The starting design is a nanobody against isoform 2 of isochorismatase domain-containing protein 2.

Target: MAAARPSLGRVLPGSSVLFLCDMQEKFRHNIAYFPQIVSVAARMLKVARLLEVPVMLTEQYPQGLGPTVPELGTEGLRPLAKTCFSMVPALQQELDSRPQLRSVLLCGIEAQACILDPRSYPGLALTSLYPQNTTLDLLDRGLQVHVVVDACSSRSQVDRLVALARMRQSGAFLSTSEGLILQLVGDAVHPQFKEIQKLIKEPAPDSGLLGLFQGQNSLLH

Starting nanobody: QVQLVESGGGLVQAGGSLRLSCAASGATSSIKYFTWFRQAPGKEREFVAAVDNKDGYTTYLPSVKGRFTISRDNAKNTVYLQMSSLKPEDTAVYYCGGATSLFFWYKKYIDYWGQGTQVTVSS

Here is the predicted structure of the unmutated complex.
Amino acid sequence: MAAARPSLGRVLPGSSVLFLCDMQEKFRHNIAYFPQIVSVAARMLKVARLLEVPVMLTEQYPQGLGPTVPELGTEGLRPLAKTCFSMVPALQQELDSRPQLRSVLLCGIEAQACILDPRSYPGLALTSLYPQNTTLDLLDRGLQVHVVVDACSSRSQVDRLVALARMRQSGAFLSTSEGLILQLVGDAVHPQFKEIQKLIKEPAPDSGLLGLFQGQNSLLH
Amino acid sequence: QVQLVESGGGLVQAGGSLRLSCAASGATSSIKYFTWFRQAPGKEREFVAAVDNKDGYTTYLPSVKGRFTISRDNAKNTVYLQMSSLKPEDTAVYYCGGATSLFFWYKKYIDYWGQGTQVTVSS
């Protein structure tokens, strides 16, 4: 069945996948608002488990950058190790095998998160200075992308703002975790609504987004 | 297609051990993960353990980690769940499953199921 307007940003659990990108131990102290974005991503993961939304979890070079942080709550999931910045080359077979997939909900260290030390990752130092962008790769595959803005960050608020603006300009939706959660559940009569309500009872933690908007309007347009 | 047949269930005392077997037949090369799930009376079927059909990676429900071991015998095309230090809360029907995708932790993404085998742990 074809959607009437695929660019409208509608999300459904049966055609969505949650991407959890590279939220690893070595990033704790060099990613802006790291504890806050992990807290929001963990909330997204709990909702995904309740609604049985598939989850794809990645780790960038885990021998060097360490494992996914435990507070993300990824018990039972298998992280997929990668050396490219985009998740898509590592997940290509899974994406190709799911033709009903329409939407990706993206959390984690997405844009410009890994400016890697050339001595630690020599092959990566010879590639483009721009990190691979999972969002652009997904859009090129014809998928709708929702960047979960309160669960995505970079080394600095400037890098974060520029990455969010670029992703929006490329056709991604900038969405909040709570807004997406409420879209996924659909209405208050959903069998899981009470459990999801408990998960979002408190607001998402302040991940520094208001400061981004005060200095620049590009994300609002 | 793929057929999965469990065996090895039974009654066992708390603290005891039991080994479940799952004989797999048919087009098993399409399976990415073999899994065990369990369903206690009145509860939803829940993930217990998985093993990657190619590289042998294993993962477990946290409450059974260290007590249960999933393994595969490629020559016999059989998946095992070795259960030790059994507790009354491990009482359930145990189901072998086969997933053709990475999403082995959700019952709705399991493509093939066995009929189940009862495990009862008495106190």

Numbering runs sequentially along each chain, not by an antibody scheme. The binder's CDR1 and CDR2 gather around target Arg78, which forms salt bridges with binder Asp52 and Asp55. The aromatic-rich CDR3 covers the target from Glu52 to Met56 and reaches its Glu94 and Arg98. All structures and outcomes here are unverified computed predictions, not measurements. Each mutant is made from and compared with the working design, the best so far.

## Mutant 1

Q: Binder Tyr57 rests against target Arg78, and Lys107 grazes target Glu52. Does changing tyrosine 57 to leucine and lysine 107 to arginine cost any binding?

A: Yes, a large loss is predicted, with no reliable placement on the target. Leucine may lack the flat face that suits arginine, though either mutation could be responsible.

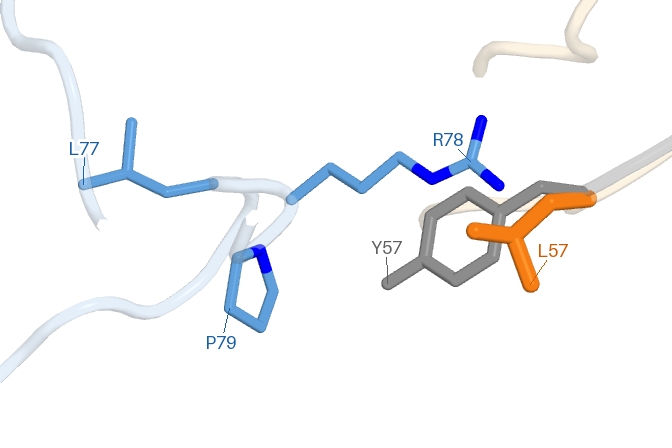
Tyrosine 57 to leucine, overlaid on the earlier pose near target Arg78, with the old side chain gray, the new one orange and target residues blue. These views use one predicted model apiece and draw its polar contacts as dashes; only those that persist from model to model count as bonds in the text.

## Mutant 2

Q: In CDR3, Phe103 touches target Pro54, Met56 and Arg98, and Lys107 grazes Glu52. Tyr109 meets target Pro54 and Arg98 and hydrogen-bonds to Glu52's backbone. Does binding improve, weaken or hold with phenylalanine 103 to tyrosine, lysine 107 to arginine and tyrosine 109 to leucine?

A: It likely weakens greatly, and the modelled complex is uncertain. A hydroxyl in greasy surroundings at 103, or the missing ring at 109, may contribute.

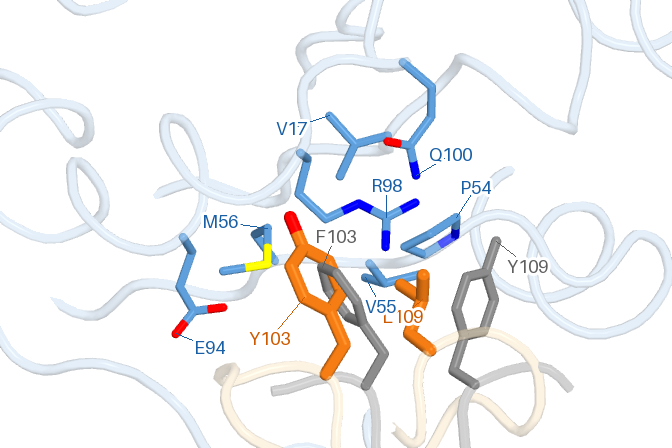
Phenylalanine 103 to tyrosine and tyrosine 109 to leucine near target Pro54, Met56 and Arg98.

## Mutant 3

Q: Binder Tyr106 lies along target Arg49 and Glu52 to Pro54, hydrogen-bonding to the backbone of Ala48, Arg49 and Val53. Is the tyrosine 106 to arginine variant predicted to bind more strongly?

A: No, it appears far weaker and finds no convincing position. A positive charge probably suits this partly nonpolar patch poorly, especially near target Arg49.

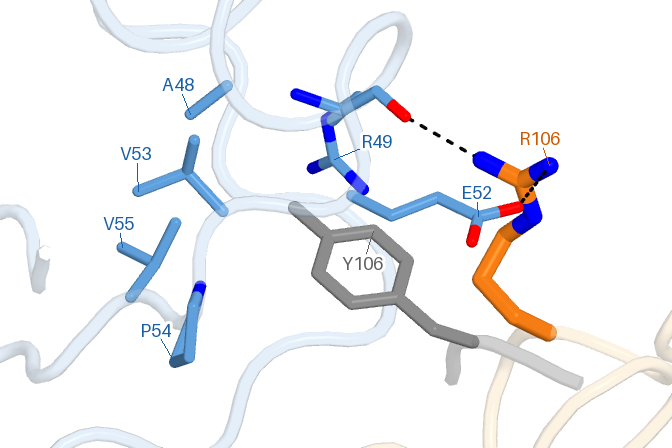
Tyrosine 106 to arginine beside target Arg49, Glu52 and Pro54.

## Mutant 4

Q: Binder Lys108 leans on target Glu52. Gain, loss or no change from lysine 108 to histidine?

A: A predicted gain. His108 hydrogen-bonds to target Glu52, although binder Tyr109 loses its bond to that residue's backbone. The shorter, stiffer histidine may position a donor better than lysine does. This becomes the working design.

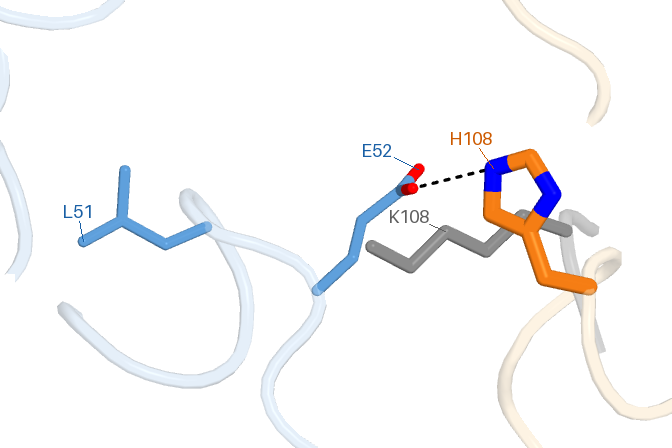
Lysine 108 to histidine beside target Leu51 and Glu52.

## Mutant 5

Q: Binder Asp55 pairs with target Arg78, Ser101 hydrogen-bonds to target Glu94 and Arg98, and Tyr109 touches target Pro54 and Arg98. What's the verdict on aspartate 55 to phenylalanine, serine 101 to threonine and tyrosine 109 to tryptophan?

A: Strongly unfavourable in the prediction, with no dependable binding position. Removing a salt bridge and enlarging two other interface residues are all plausible causes.

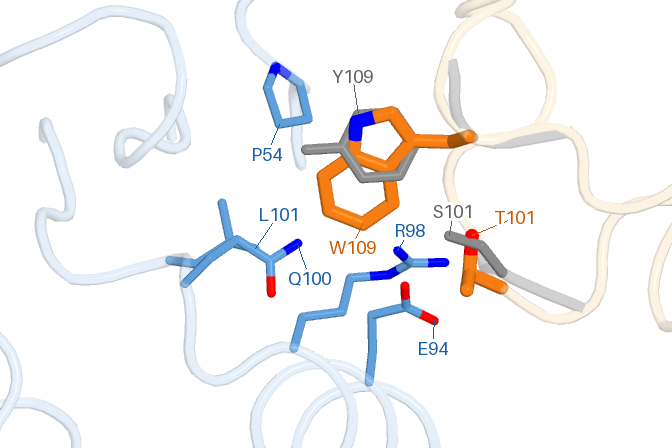
Tyrosine 109 to tryptophan and serine 101 to threonine, overlaid on the earlier pose near target Pro54, Glu94 and Arg98.

## Mutant 6

Q: Binder Tyr57 contacts target Arg78, while Tyr106 covers target Glu52 to Pro54 and bonds to Val53's backbone. Any binding benefit from tyrosine 57 to methionine and tyrosine 106 to leucine?

A: None. The pair is predicted to be a major liability, leaving the placement unresolved. Flexible methionine may replace the ring at 57 poorly, but its effect is not isolated.

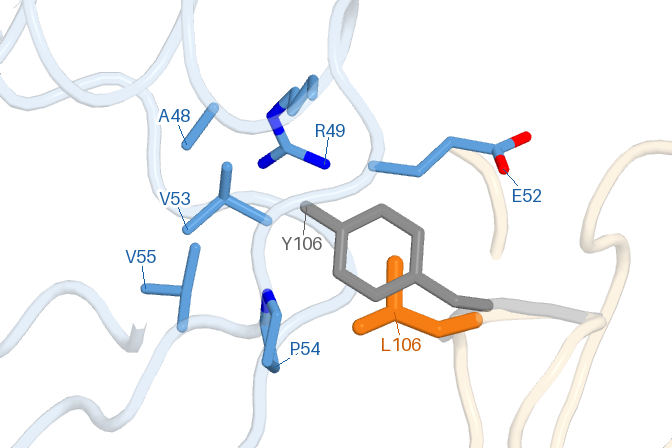
Tyrosine 106 to leucine, overlaid on the earlier pose near target Glu52, Val53 and Pro54.

## Mutant 7

Q: Binder Thr100 brushes target Glu94, and Tyr106 still covers target Glu52 to Pro54. Does changing threonine 100 to aspartate and tyrosine 106 to leucine cost any binding?

A: No, predicted binding improves. Asp100 lightly touches target Arg98, Leu106 keeps contact with target Glu52 and Pro54, and binder Lys107 gains a salt bridge to Glu52. The backbone bond from 106 disappears, as do binder Lys32's bridge to target Glu94 and Trp105's contact with target Arg49.

Better charge pairing may outweigh these losses. Leucine's acceptability here also casts suspicion on Met57 in the previous mutant. Both mutations enter the working design.

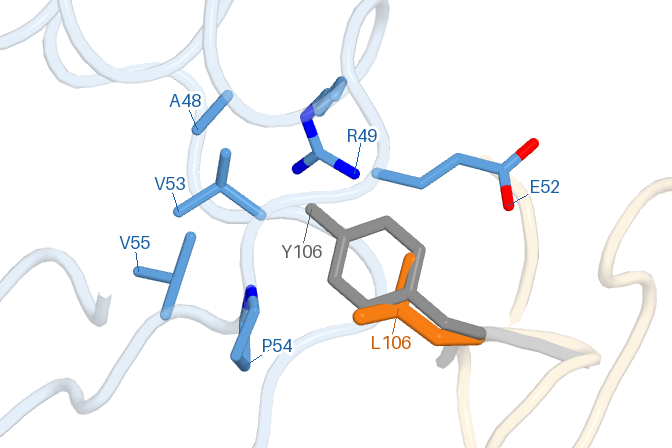
Tyrosine 106 to leucine near target Glu52 and Pro54.

## Mutant 8

Q: Binder Tyr33, Tyr57 and Phe104 all press against target Arg78, with Tyr33 also hydrogen-bonding to it. Estimate the effect of tyrosine 33 to serine, tyrosine 57 to phenylalanine and phenylalanine 104 to valine.

A: They likely impair binding severely. Phe57 still reaches target Arg78, but Ser33 and Val104 make no lasting contact, and links to target Glu52, Glu75 and Gly76 are lost. Dismantling the aromatic enclosure around the arginine probably loosens the wider interface.

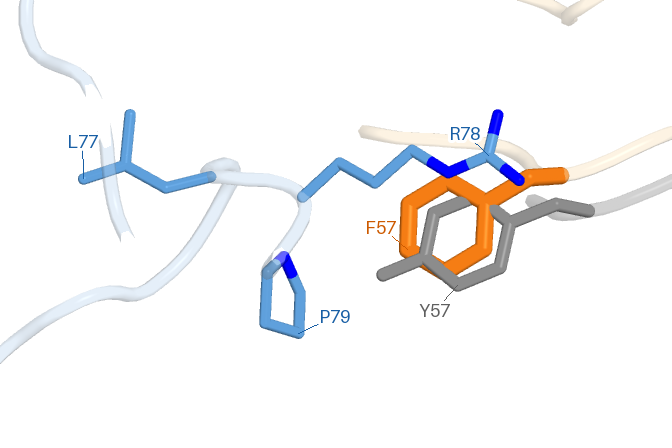
Tyrosine 57 to phenylalanine near target Leu77, Arg78 and Pro79.

## Mutant 9

Q: Binder Phe103 sits against target Pro54, Val55, Met56 and Glu94, and Tyr109 against target Pro54 and Arg98. Are phenylalanine 103 to arginine and tyrosine 109 to glutamate predicted to strengthen binding?

A: No, it appears much weaker, with no trustworthy complex. Opposite charges are nearby, but probably cannot compensate for losing two rings over a nonpolar patch.

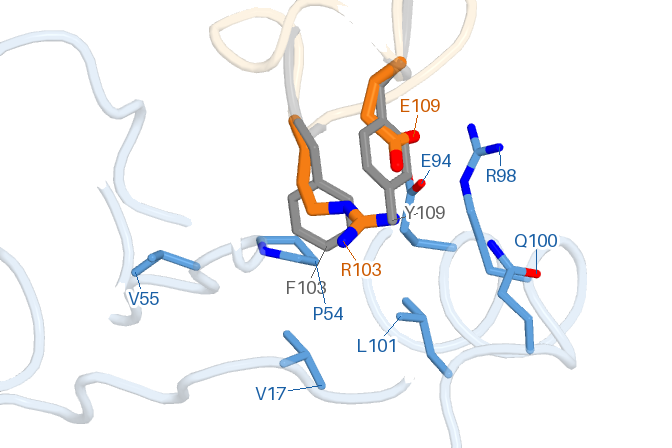
Phenylalanine 103 to arginine and tyrosine 109 to glutamate, overlaid on the earlier pose near target Pro54, Glu94 and Arg98.

## Mutant 10

Q: Binder Tyr33 both lies against target Arg78 and hydrogen-bonds to it. Gain, loss or no change from tyrosine 33 to tryptophan?

A: Essentially no predicted change. Trp33 keeps the contact without the hydrogen bond, suggesting that a broad ring can suffice. The working design retains tyrosine.

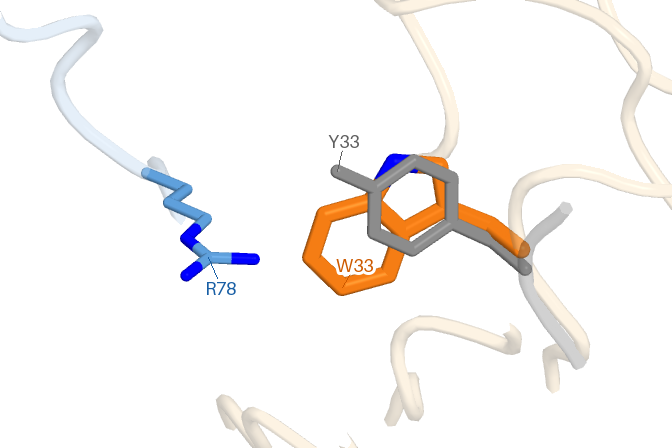
Tyrosine 33 to tryptophan beside target Arg78.

## Mutant 11

Q: Binder Tyr57 touches target Arg78, His108 bonds to target Glu52, and Tyr109 meets target Pro54 and Arg98. What's the verdict on tyrosine 57 to phenylalanine, histidine 108 to lysine and tyrosine 109 to aspartate?

A: Unfavourable, with weaker predicted binding. Phe57 touches target Arg78 and Pro79, Lys108 bonds to target Glu52's backbone, and Asp109 forms a salt bridge with target Arg98 but leaves Pro54. Undoing the helpful histidine and removing the ring at 109 may outweigh the new bridge.

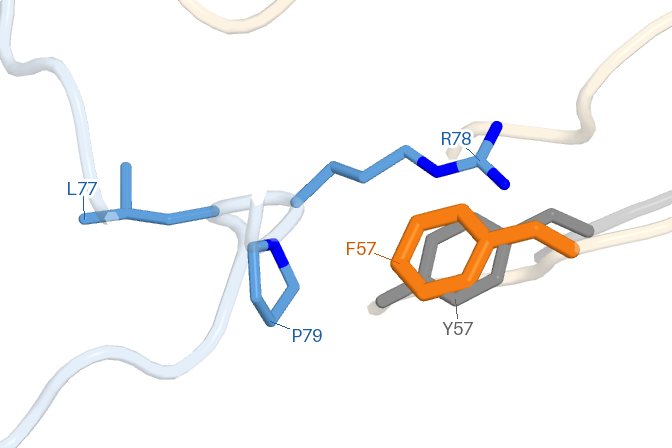
Tyrosine 57 to phenylalanine beside target Arg78 and Pro79.

## Mutant 12

Q: Binder Tyr33 offers target Arg78 a ring and a hydrogen bond. Any binding benefit from tyrosine 33 to aspartate?

A: None. A severe loss is predicted, and no clear binding position emerges. Target Arg78 already has two aspartate partners, so a third probably adds less than the ring provides.

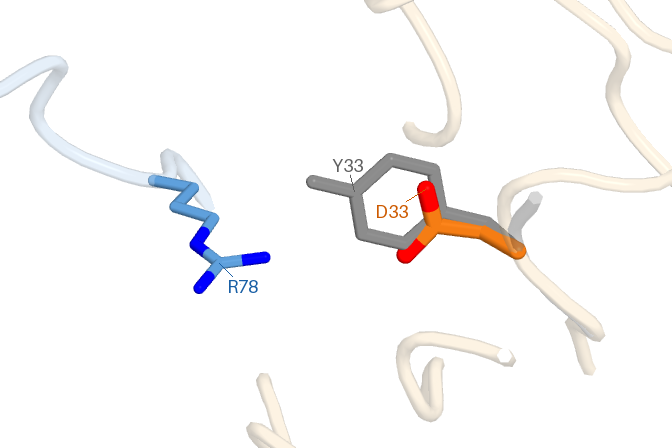
Tyrosine 33 to aspartate, overlaid on the earlier pose beside target Arg78.

## Mutant 13

Q: Binder Ser101 bonds to target Glu94 and Arg98, Phe104 flanks target Arg78, and Trp105 covers target Pro54, Val55 and Leu77. Is there a cost to serine 101 to glutamine, phenylalanine 104 to glutamate and tryptophan 105 to leucine?

A: Yes, a heavy predicted one, with the placement left in doubt. CDR3 loses two rings and a compact hydrogen-bonding residue, and any of these could matter.

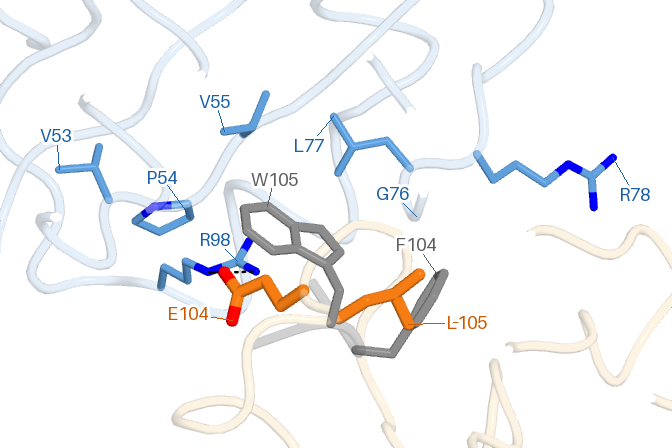
Tryptophan 105 to leucine and phenylalanine 104 to glutamate near target Val55, Leu77 and Arg78.

## Mutant 14

Q: Binder Tyr57 borders target Arg78, and Trp105 covers target Pro54, Val55 and Leu77. Estimate the effect of tyrosine 57 to tryptophan and tryptophan 105 to tyrosine.

A: They likely maintain binding. Trp57 stays against target Arg78, while Tyr105 touches target Leu77 and hydrogen-bonds to Val55's backbone. Contacts with target Glu75 and Ala90 fade, as does binder Tyr33's packing against Arg78, so gains and losses may cancel. Neither mutation is kept.

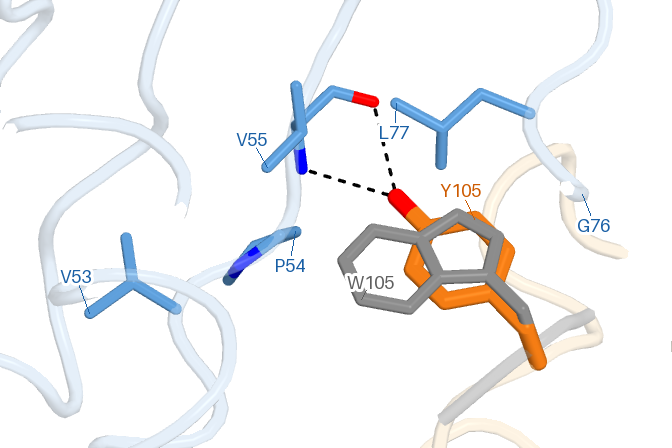
Tryptophan 105 to tyrosine near target Val55 and Leu77.

## Mutant 15

Q: Binder Ala99 has no persistent target contact. Leu102 touches target Met56, Ala90 and Glu94, bonding to Glu94 through its backbone, and Trp105 covers target Pro54, Val55 and Leu77. Are alanine 99 to serine, leucine 102 to isoleucine and tryptophan 105 to tyrosine predicted to strengthen binding?

A: Yes, it appears stronger. Ile102 trades target Ala90 for Arg78 and Leu80 while keeping its other contacts. Tyr105 again bonds to target Val55's backbone, binder Asp100 gains a salt bridge with target Arg98, and Ser99 stays clear of the target. Isoleucine's branching may fit better, though no mutation earns individual credit. All three join the working design.

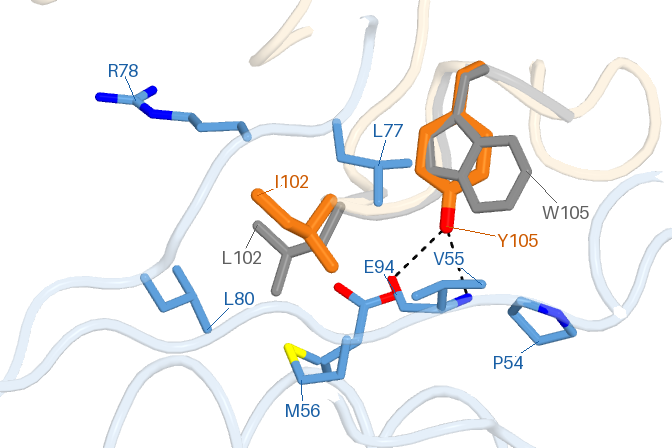
Leucine 102 to isoleucine and tryptophan 105 to tyrosine near target Val55, Met56, Arg78 and Leu80.

## Mutant 16

Q: Binder Tyr57 still rests against target Arg78. Gain, loss or no change from tyrosine 57 to asparagine?

A: A large predicted loss. Asn57 touches target Arg78, but binder Tyr33 loses both its contact and its hydrogen bond there. Binder Lys32 moves away from that like charge and bonds to target Gln93, evidently too little compensation. The ring at 57 probably helps organise the whole arginine site.

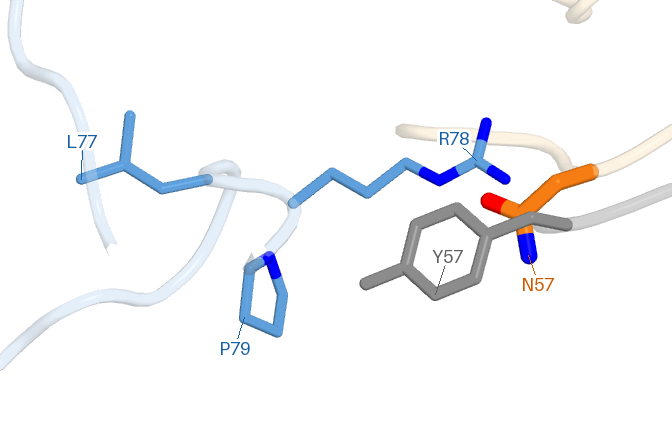
Tyrosine 57 to asparagine near target Leu77, Arg78 and Pro79.

## What the target wants

The best design is mutant 15, with a confidently modelled interface and far better predicted binding than the start. It carries Ser99, Asp100, Ile102, Tyr105, Leu106 and His108, all in CDR3.

Final nanobody: QVQLVESGGGLVQAGGSLRLSCAASGATSSIKYFTWFRQAPGKEREFVAAVDNKDGYTTYLPSVKGRFTISRDNAKNTVYLQMSSLKPEDTAVYYCGGSDSIFFYLKHYIDYWGQGTQVTVSS

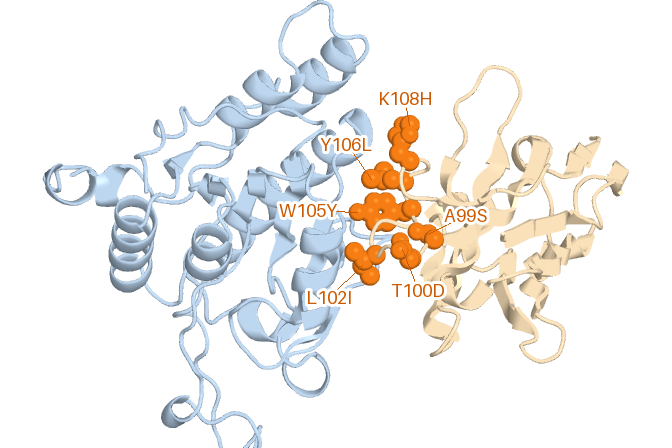
The final complex, with the target pale blue, the binder pale orange and side chains that differ from the start as orange spheres.

The predictions favour enclosing target Arg78 with binder rings at 33, 57 and 104, alongside Asp52 and Asp55. Tyrosine serves well at 33 and 57, and tryptophan appears tolerated.

Over the target's nonpolar patch around Pro54 to Met56, they favour binder Ile102, Phe103, Leu106 and Tyr109, with Tyr105 bonding to exposed backbone. At the edges, binder Lys107 and His108 suit target Glu52, Asp100 suits target Arg98, and small Ser101 links target Glu94 and Arg98. Several of these preferences rest on combined mutations and are less certain.

Above all, the predictions argue against shrinking the rings around target Arg78 or replacing interface rings with charged side chains, even when an opposite charge lies close by.